User: How can a nanobody grip a helical surface where greasy side chains lie beside charged ones? The target is a Bacillus group-specific protein.

Target sequence: MNTTQNMQKERIKEELIRFCKEGVYTDGFNAEFQEELIKNADKIADILISDECQVDMDNLKDEIEDAIRVYVLLR

Starting nanobody: QLQLVESGGGLVQAGGSLRLSCTASGSMGPAGWFRQGPGKEREFVAVIWSDGVSTYYVDSVKGRFTISRDNAKNTLYLQMNSLKSEDTAVYYCAANDELDRDLYVYWGKGTRVTVSS

Structure prediction before any mutation:
Amino acid sequence: MNTTQNMQKERIKEELIRFCKEGVYTDGFNAEFQEELIKNADKIADILISDECQVDMDNLKDEIEDAIRVYVLLR
Amino acid sequence: QLQLVESGGGLVQAGGSLRLSCTASGSMGPAGWFRQGPGKEREFVAVIWSDGVSTYYVDSVKGRFTISRDNAKNTLYLQMNSLKSEDTAVYYCAANDELDRDLYVYWGKGTRVTVSS
Repeated sequence: MNTTQNMQKERIKEELIRFCKEGVYTDGFNAEFQEELIKNADKIADILISDECQVDMDNLKDEIEDAIRVYVLLR
Repeated sequence: QLQLVESGGGLVQAGGSLRLSCTASGSMGPAGWFRQGPGKEREFVAVIWSDGVSTYYVDSVKGRFTISRDNAKNTLYLQMNSLKSEDTAVYYCAANDELDRDLYVYWGKGTRVTVSS
């Protein structure tokens, strides 16, 4: 993982945690699920980066939502 | 409530091909295929993002299976080539509802694939 990907991964994790705490994904998210997402932020960020997907860093709200939906499918 | 119906399973000889379809009653978010072989736990096979471009596969099917989707038809596909006996399983379609903010995973009832040697 190169320096750019490492910076992108850290930014994605920060935004995921912020979105959970700010209630951006409020419908259907209880406190226990938000805690699960925060605890697994590294894995969710890896899903978004580690596949050959192109991440739109200017649209992280939607990109992270899709990664959460993939995480739920896989987990 | 998203309803998913798989089709396309059957009996095929090793080295053969099958194409599975999954028709949804509405728009799907990210969607994928899973399978459960005899005496095994259900395992991930492939997933495709909502845009229909980004994909991810379990290593054992890379280069042999192709996931795709047709969002206008609410349909998910799995093209399976170079089939092996270890691919024998019940294949399940799974997806989120694109328009529903709850992250509930909807599952089909599965379609059986048997690969004979």

Model: It has to cover nonpolar surface without stranding charges away from water or a partner. Every gain, loss and tie described here is a computed estimate, and the structures are likewise unmeasured. Numbering runs sequentially along each chain, without an antibody scheme. Each variant mutates the template, meaning the best nanobody so far.

User: What does N96F+D100P do in the nanobody's third binding loop, CDR3?

Model: N96 rests against target R69, which D100 only grazes. The modelled interaction gets stronger, and this becomes the template. F96 reaches target V72 and L73 as well as R69, P100 stays peripheral, and binder S50 gains hydrogen bonds to target D66. The ring probably helps by covering nonpolar surface, though proline may also stiffen the loop.

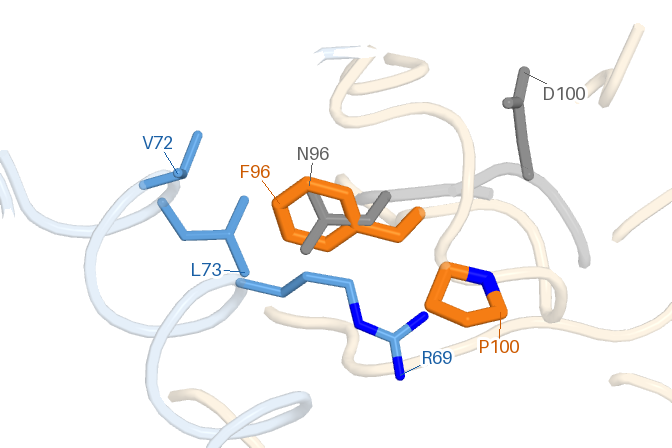
N96F+D100P beside target R69, V72 and L73, with old side chains gray, new ones orange and target residues blue. Each close-up shows one of several predicted models, with close polar atoms joined by dashes; the text counts only contacts that most of the models share.

User: What about F96W+R101L?

Model: F96 lies across target R69, V72 and L73, while R101 brushes target T26 and D27. The variant ranks far worse and cannot be placed reliably. Tryptophan may be too bulky here, but the lost arginine could also matter.

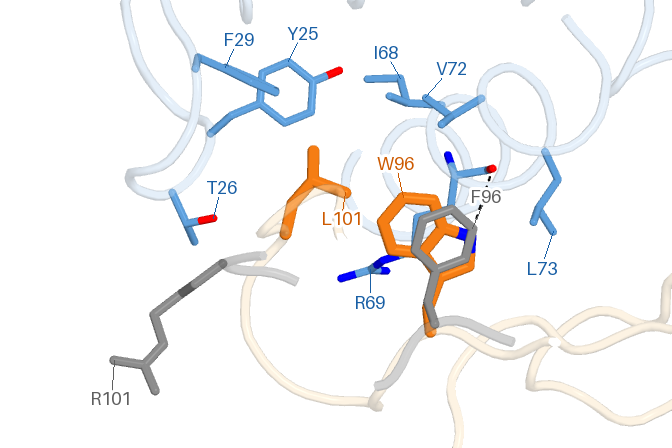
F96W+R101L with target residues including T26, R69, V72 and L73.

User: And P30N+F96R?

Model: P30, in CDR1, meets target D66, R69 and V70, next to the patch under binder F96. By the model, this variant is far less likely to bind, and its position is uncertain. Arginine would bring positive charge near target R69, while losing proline may loosen CDR1.

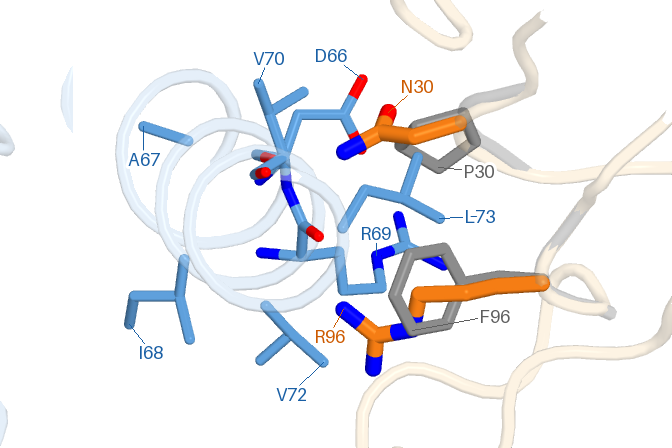
P30N+F96R laid onto the earlier design's pose, near target D66, R69, V70, V72 and L73.

User: How does P30Q+A31W fare?

Model: P30 sits against target D66, R69 and V70, and A31 just reaches target L73. The pair comes out behind in the prediction, with no dependable binding geometry. Both side chains grow, perhaps beyond the room available against the helix.

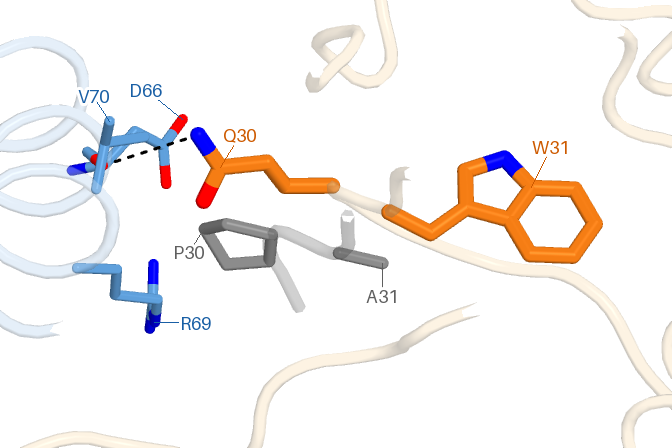
P30Q+A31W beside target D66, R69 and V70.

User: What happens with T55Y+Y56H, around the end of CDR2?

Model: T55 skims target E52 and C53, and Y56 leans on target L74. The ranking is about the same. Y55 lies against target E52 with a hydrogen bond between their backbones, and H56 bonds to that glutamate too. These polar contacts may only repay the cost of displacing water and giving up the leucine contact.

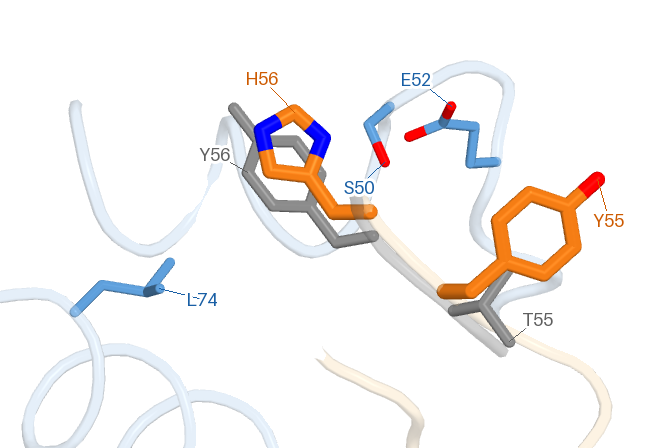
T55Y+Y56H with target S50, E52 and L74.

User: And the neighbouring S54V?

Model: S54 touches target C53 and hydrogen-bonds to the backbone of target Q54. The modelled interaction hardly changes. Valine keeps the C53 contact without the bond, and binder K62 now meets target E52, suggesting that the bond is dispensable or easily offset.

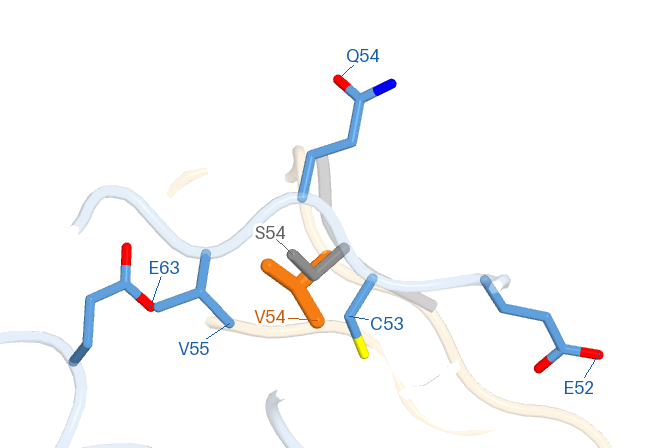
S54V among target E52, C53, Q54, V55 and E63.

User: What comes of Y56I+P100R?

Model: Y56 contacts target L74, while P100 grazes target R69. The prediction puts this variant level with the template. Both new side chains make only light contact. Binder V47 gains target L73 and L74, and binder R101 pairs with target E65, but backbone hydrogen bonds to target D66 and R69 disappear. The gains and losses plausibly cancel.

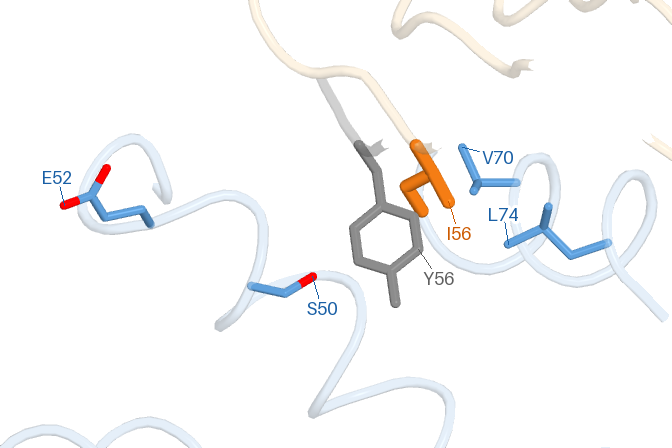
Y56I near target S50, E52, V70 and L74.

User: How about F96N+R101D?

Model: F96 covers target R69, V72 and L73, and R101 lightly meets target T26 and D27. This variant is inferior by the score. N96 retains only R69, and D101 sits near the like charge of target D27. Lost nonpolar contact and repulsion could both contribute.

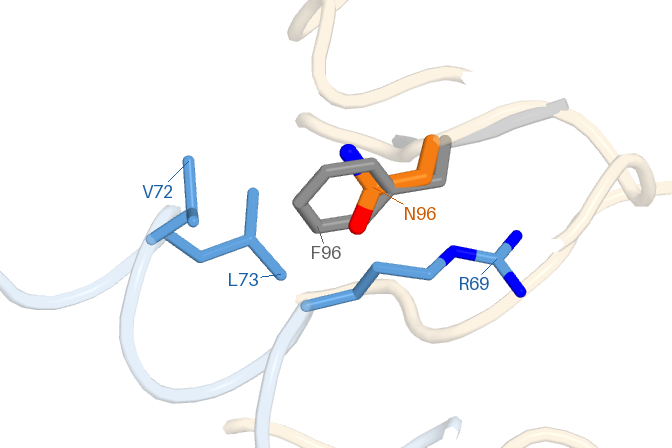
F96N beside target R69, V72 and L73.

User: And F96N+L99D?

Model: F96 starts on that same patch, with L99 at the fringe of target R69. The modelled interaction gets weaker. N96 touches target R69 and L73, while binder F34 and Y56 lose target L73 and L74, respectively. Binder V105 picks up target V72, apparently without compensating. Both F96N variants fall behind, which points toward the missing ring.

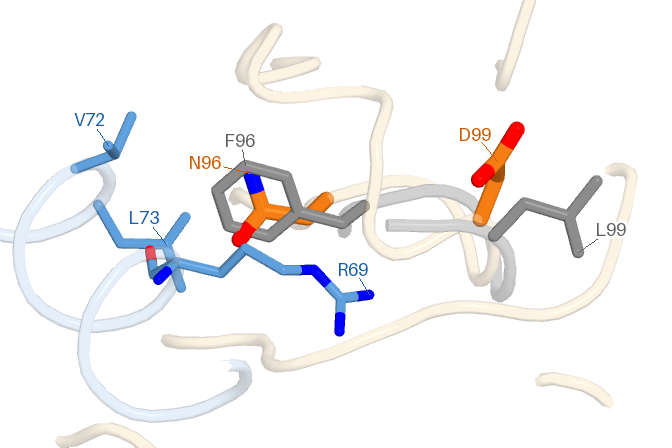
F96N+L99D with target R69, V72 and L73.

User: What does R101N+L103W do?

Model: R101 brushes target T26 and D27, and L103 nestles against target F29 and F33. The variant ranks about equally. N101 settles against target T26, while W103 spreads over target F19, G28, F29, I68 and R69. It gives up F33, and CDR2 loses some contacts, which may explain why the broader coverage brings no advantage.

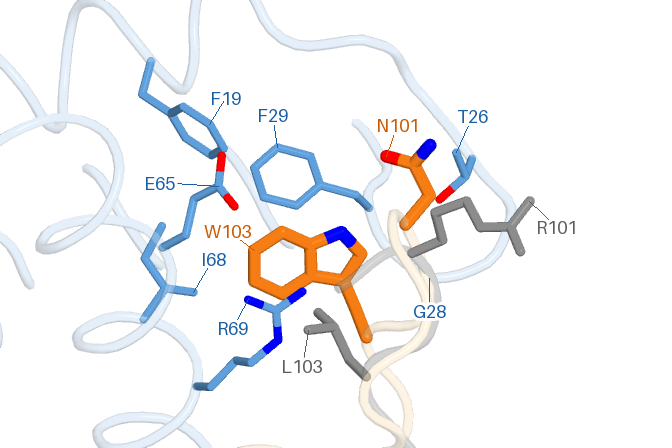
R101N+L103W with target residues including F19, T26, F29, I68 and R69.

User: What about P30W+R101Q?

Model: P30 adjoins target D66, R69 and V70, while R101 skirts target T26 and D27. This pair falls far behind in the prediction, and no trustworthy complex emerges. Every replacement of P30 fares poorly, suggesting that a compact, rigid residue suits the spot, although each comes with a second mutation.

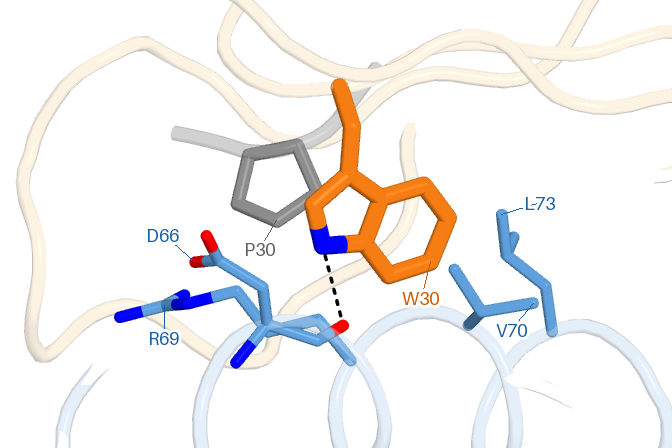
P30W beside target D66, R69, V70 and L73.

User: How does W49R+L99D fare?

Model: W49, at the start of CDR2, spans target I47, L48, C53, D66 and V70, and L99 grazes target R69. The variant ranks better and becomes the template. R49 forms salt bridges with target E63 and D66, while D99 remains marginal. Binder V47 gains target L73 and L74, and binder Y56 bonds to the backbone of target I47. Pairing with the acidic residues probably outweighs tryptophan's broad contact, though W49R is not tested alone.

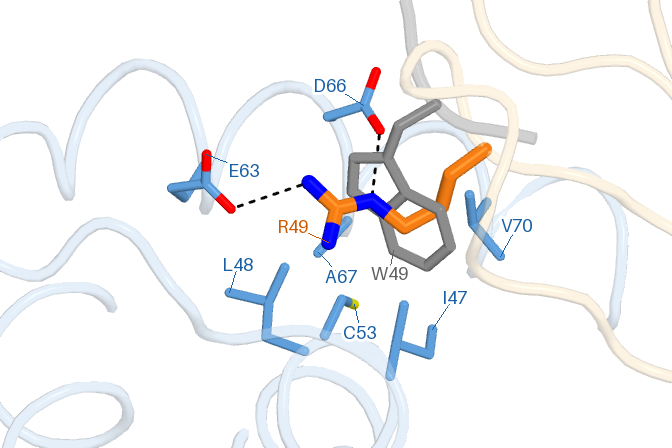
W49R among target residues including I47, C53, E63, D66 and V70.

User: And M28I+F96R?

Model: M28, in CDR1, has no consistent target contact, whereas F96 covers target R69, V72 and L73. The result is far inferior by the score, with no reliable placement. Both F96R variants fare this way, consistent with a positive charge being unwelcome on a greasy patch beside another arginine.

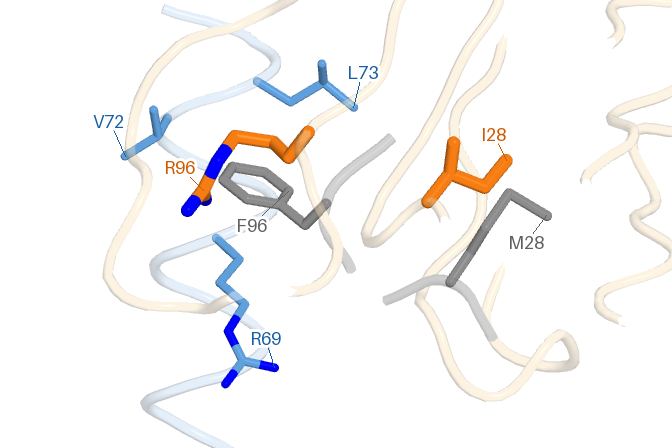
M28I+F96R with target R69, V72 and L73.

User: What happens with D97G+P100Y?

Model: D97 hydrogen-bonds through its backbone to target R69, and P100 now rests on target E65. Predicted binding holds steady. Glycine keeps the bond, which needs no side chain, and Y100 reaches target Y25, F29, E65 and R69. The contacts don't explain the tie, though a floppier loop might offset the added coverage.

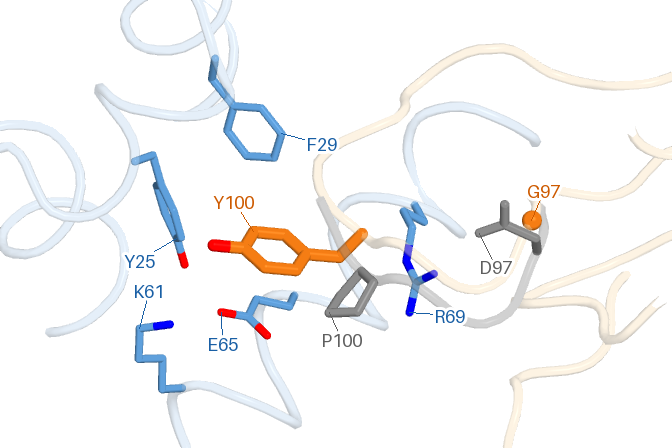
D97G+P100Y near target Y25, F29, K61, E65 and R69.

User: How about V47Q+R101N?

Model: V47, on the framework face just before CDR2, touches target V70, L73 and L74. In this template, R101 forms a salt bridge with target D27. The model finds binding far less likely and gives no convincing arrangement. Polar glutamine on a nonpolar patch is the likelier cause, since R101N is tolerated alongside L103W, although that earlier template has no such bridge to lose.

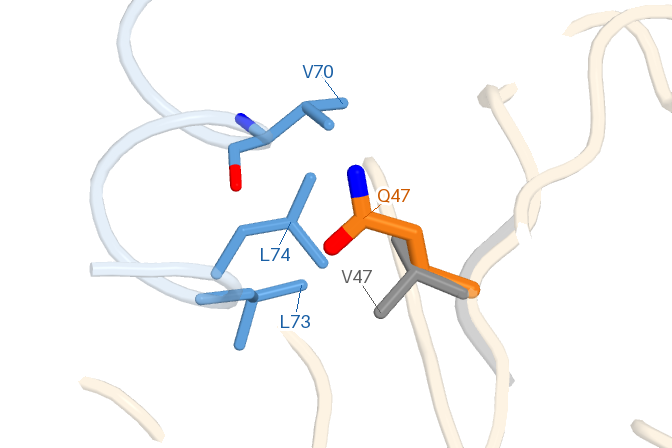
V47Q laid onto the earlier design's pose, beside target V70, L73 and L74.

User: What comes of D99Y+L103V?

Model: D99 scarcely reaches target R69, while L103 contacts target F29, F33 and R69. The ranking is essentially unchanged. Y99 stays at the margin, and V103 meets target G28, F29 and F33. A smaller hydrophobic side chain seems sufficient against these rings.

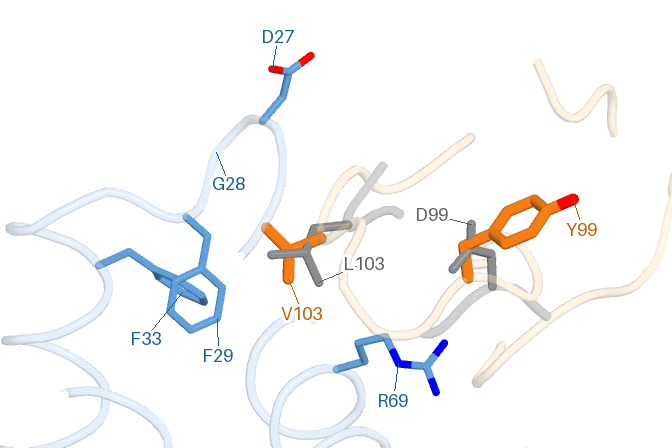
D99Y+L103V with target D27, G28, F29, F33 and R69.

User: And D51N?

Model: D51, in CDR2, makes no lasting contact with the target. The variant comes out ahead in the prediction and becomes the template. N51 only brushes target C53, so direct contact explains little. Removing a negative charge near an acidic target may ease repulsion.

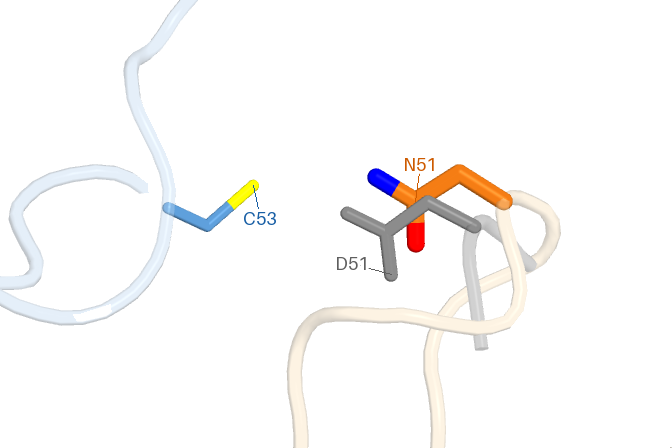
D51N beside target C53.

User: What does F96L do?

Model: F96 still lies over target R69, V72 and L73. The modelled interaction weakens, so phenylalanine stays. L96 keeps R69 and L73 but misses V72. CDR3 gains polar contacts with target R69, yet binder Y56 loses target V70 and L74, and binder S50 loses its backbone bond to target D66. This lone mutation suggests that the ring's reach and shape matter beyond simple greasiness.

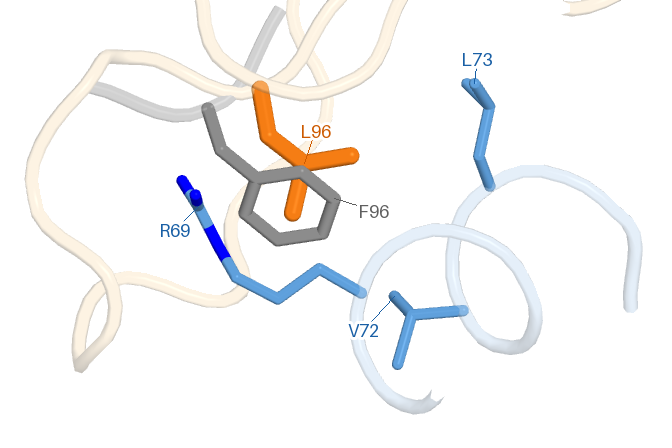
F96L beside target R69, V72 and L73.

User: Which design is best overall?

Model: The one carrying W49R+D51N+N96F+L99D+D100P, which ranks far better than the start and has a confidently predicted interface.

Final sequence: QLQLVESGGGLVQAGGSLRLSCTASGSMGPAGWFRQGPGKEREFVAVIRSNGVSTYYVDSVKGRFTISRDNAKNTLYLQMNSLKSEDTAVYYCAAFDEDPRDLYVYWGKGTRVTVSS

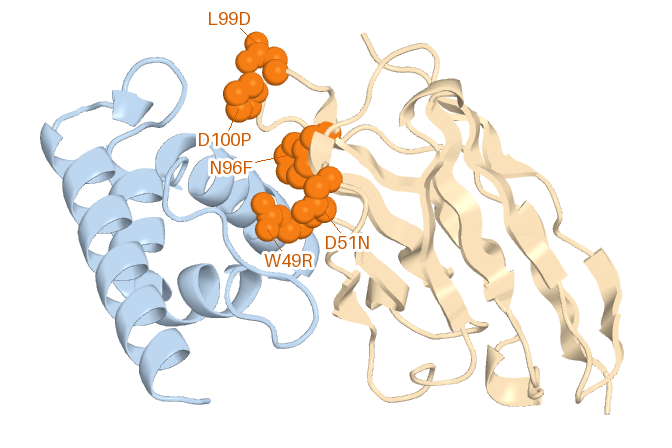
The whole final complex, with the target pale blue, the binder pale orange and side chains that differ from the start as orange spheres.

User: So what does this target want from a binder?

Model: The predictions favor a fitted nonpolar cover over target V70, V72, L73 and L74. Phenylalanine at binder position 96 has the clearest support, while paired mutations suggest keeping compact P30 and hydrophobic V47. Binder F34, F44, Y56 and V105 complete the cover, and position 103 accepts hydrophobic side chains of several sizes near target F29.

Beside that patch, they favor partners for the target's acids: binder R49 bridging to target E63 and D66, binder S50 hydrogen-bonding to D66, and neutral asparagine over aspartate at binder position 51.

They argue against polar, charged or differently sized replacements for binder F96 and, less certainly, against bulk at binder positions 30 and 31 or a polar residue at 47. Extra contacts from binder positions 55, 100 and 103 bring no evident predicted gain, so matching the local chemistry appears to count for more than touching more of the target.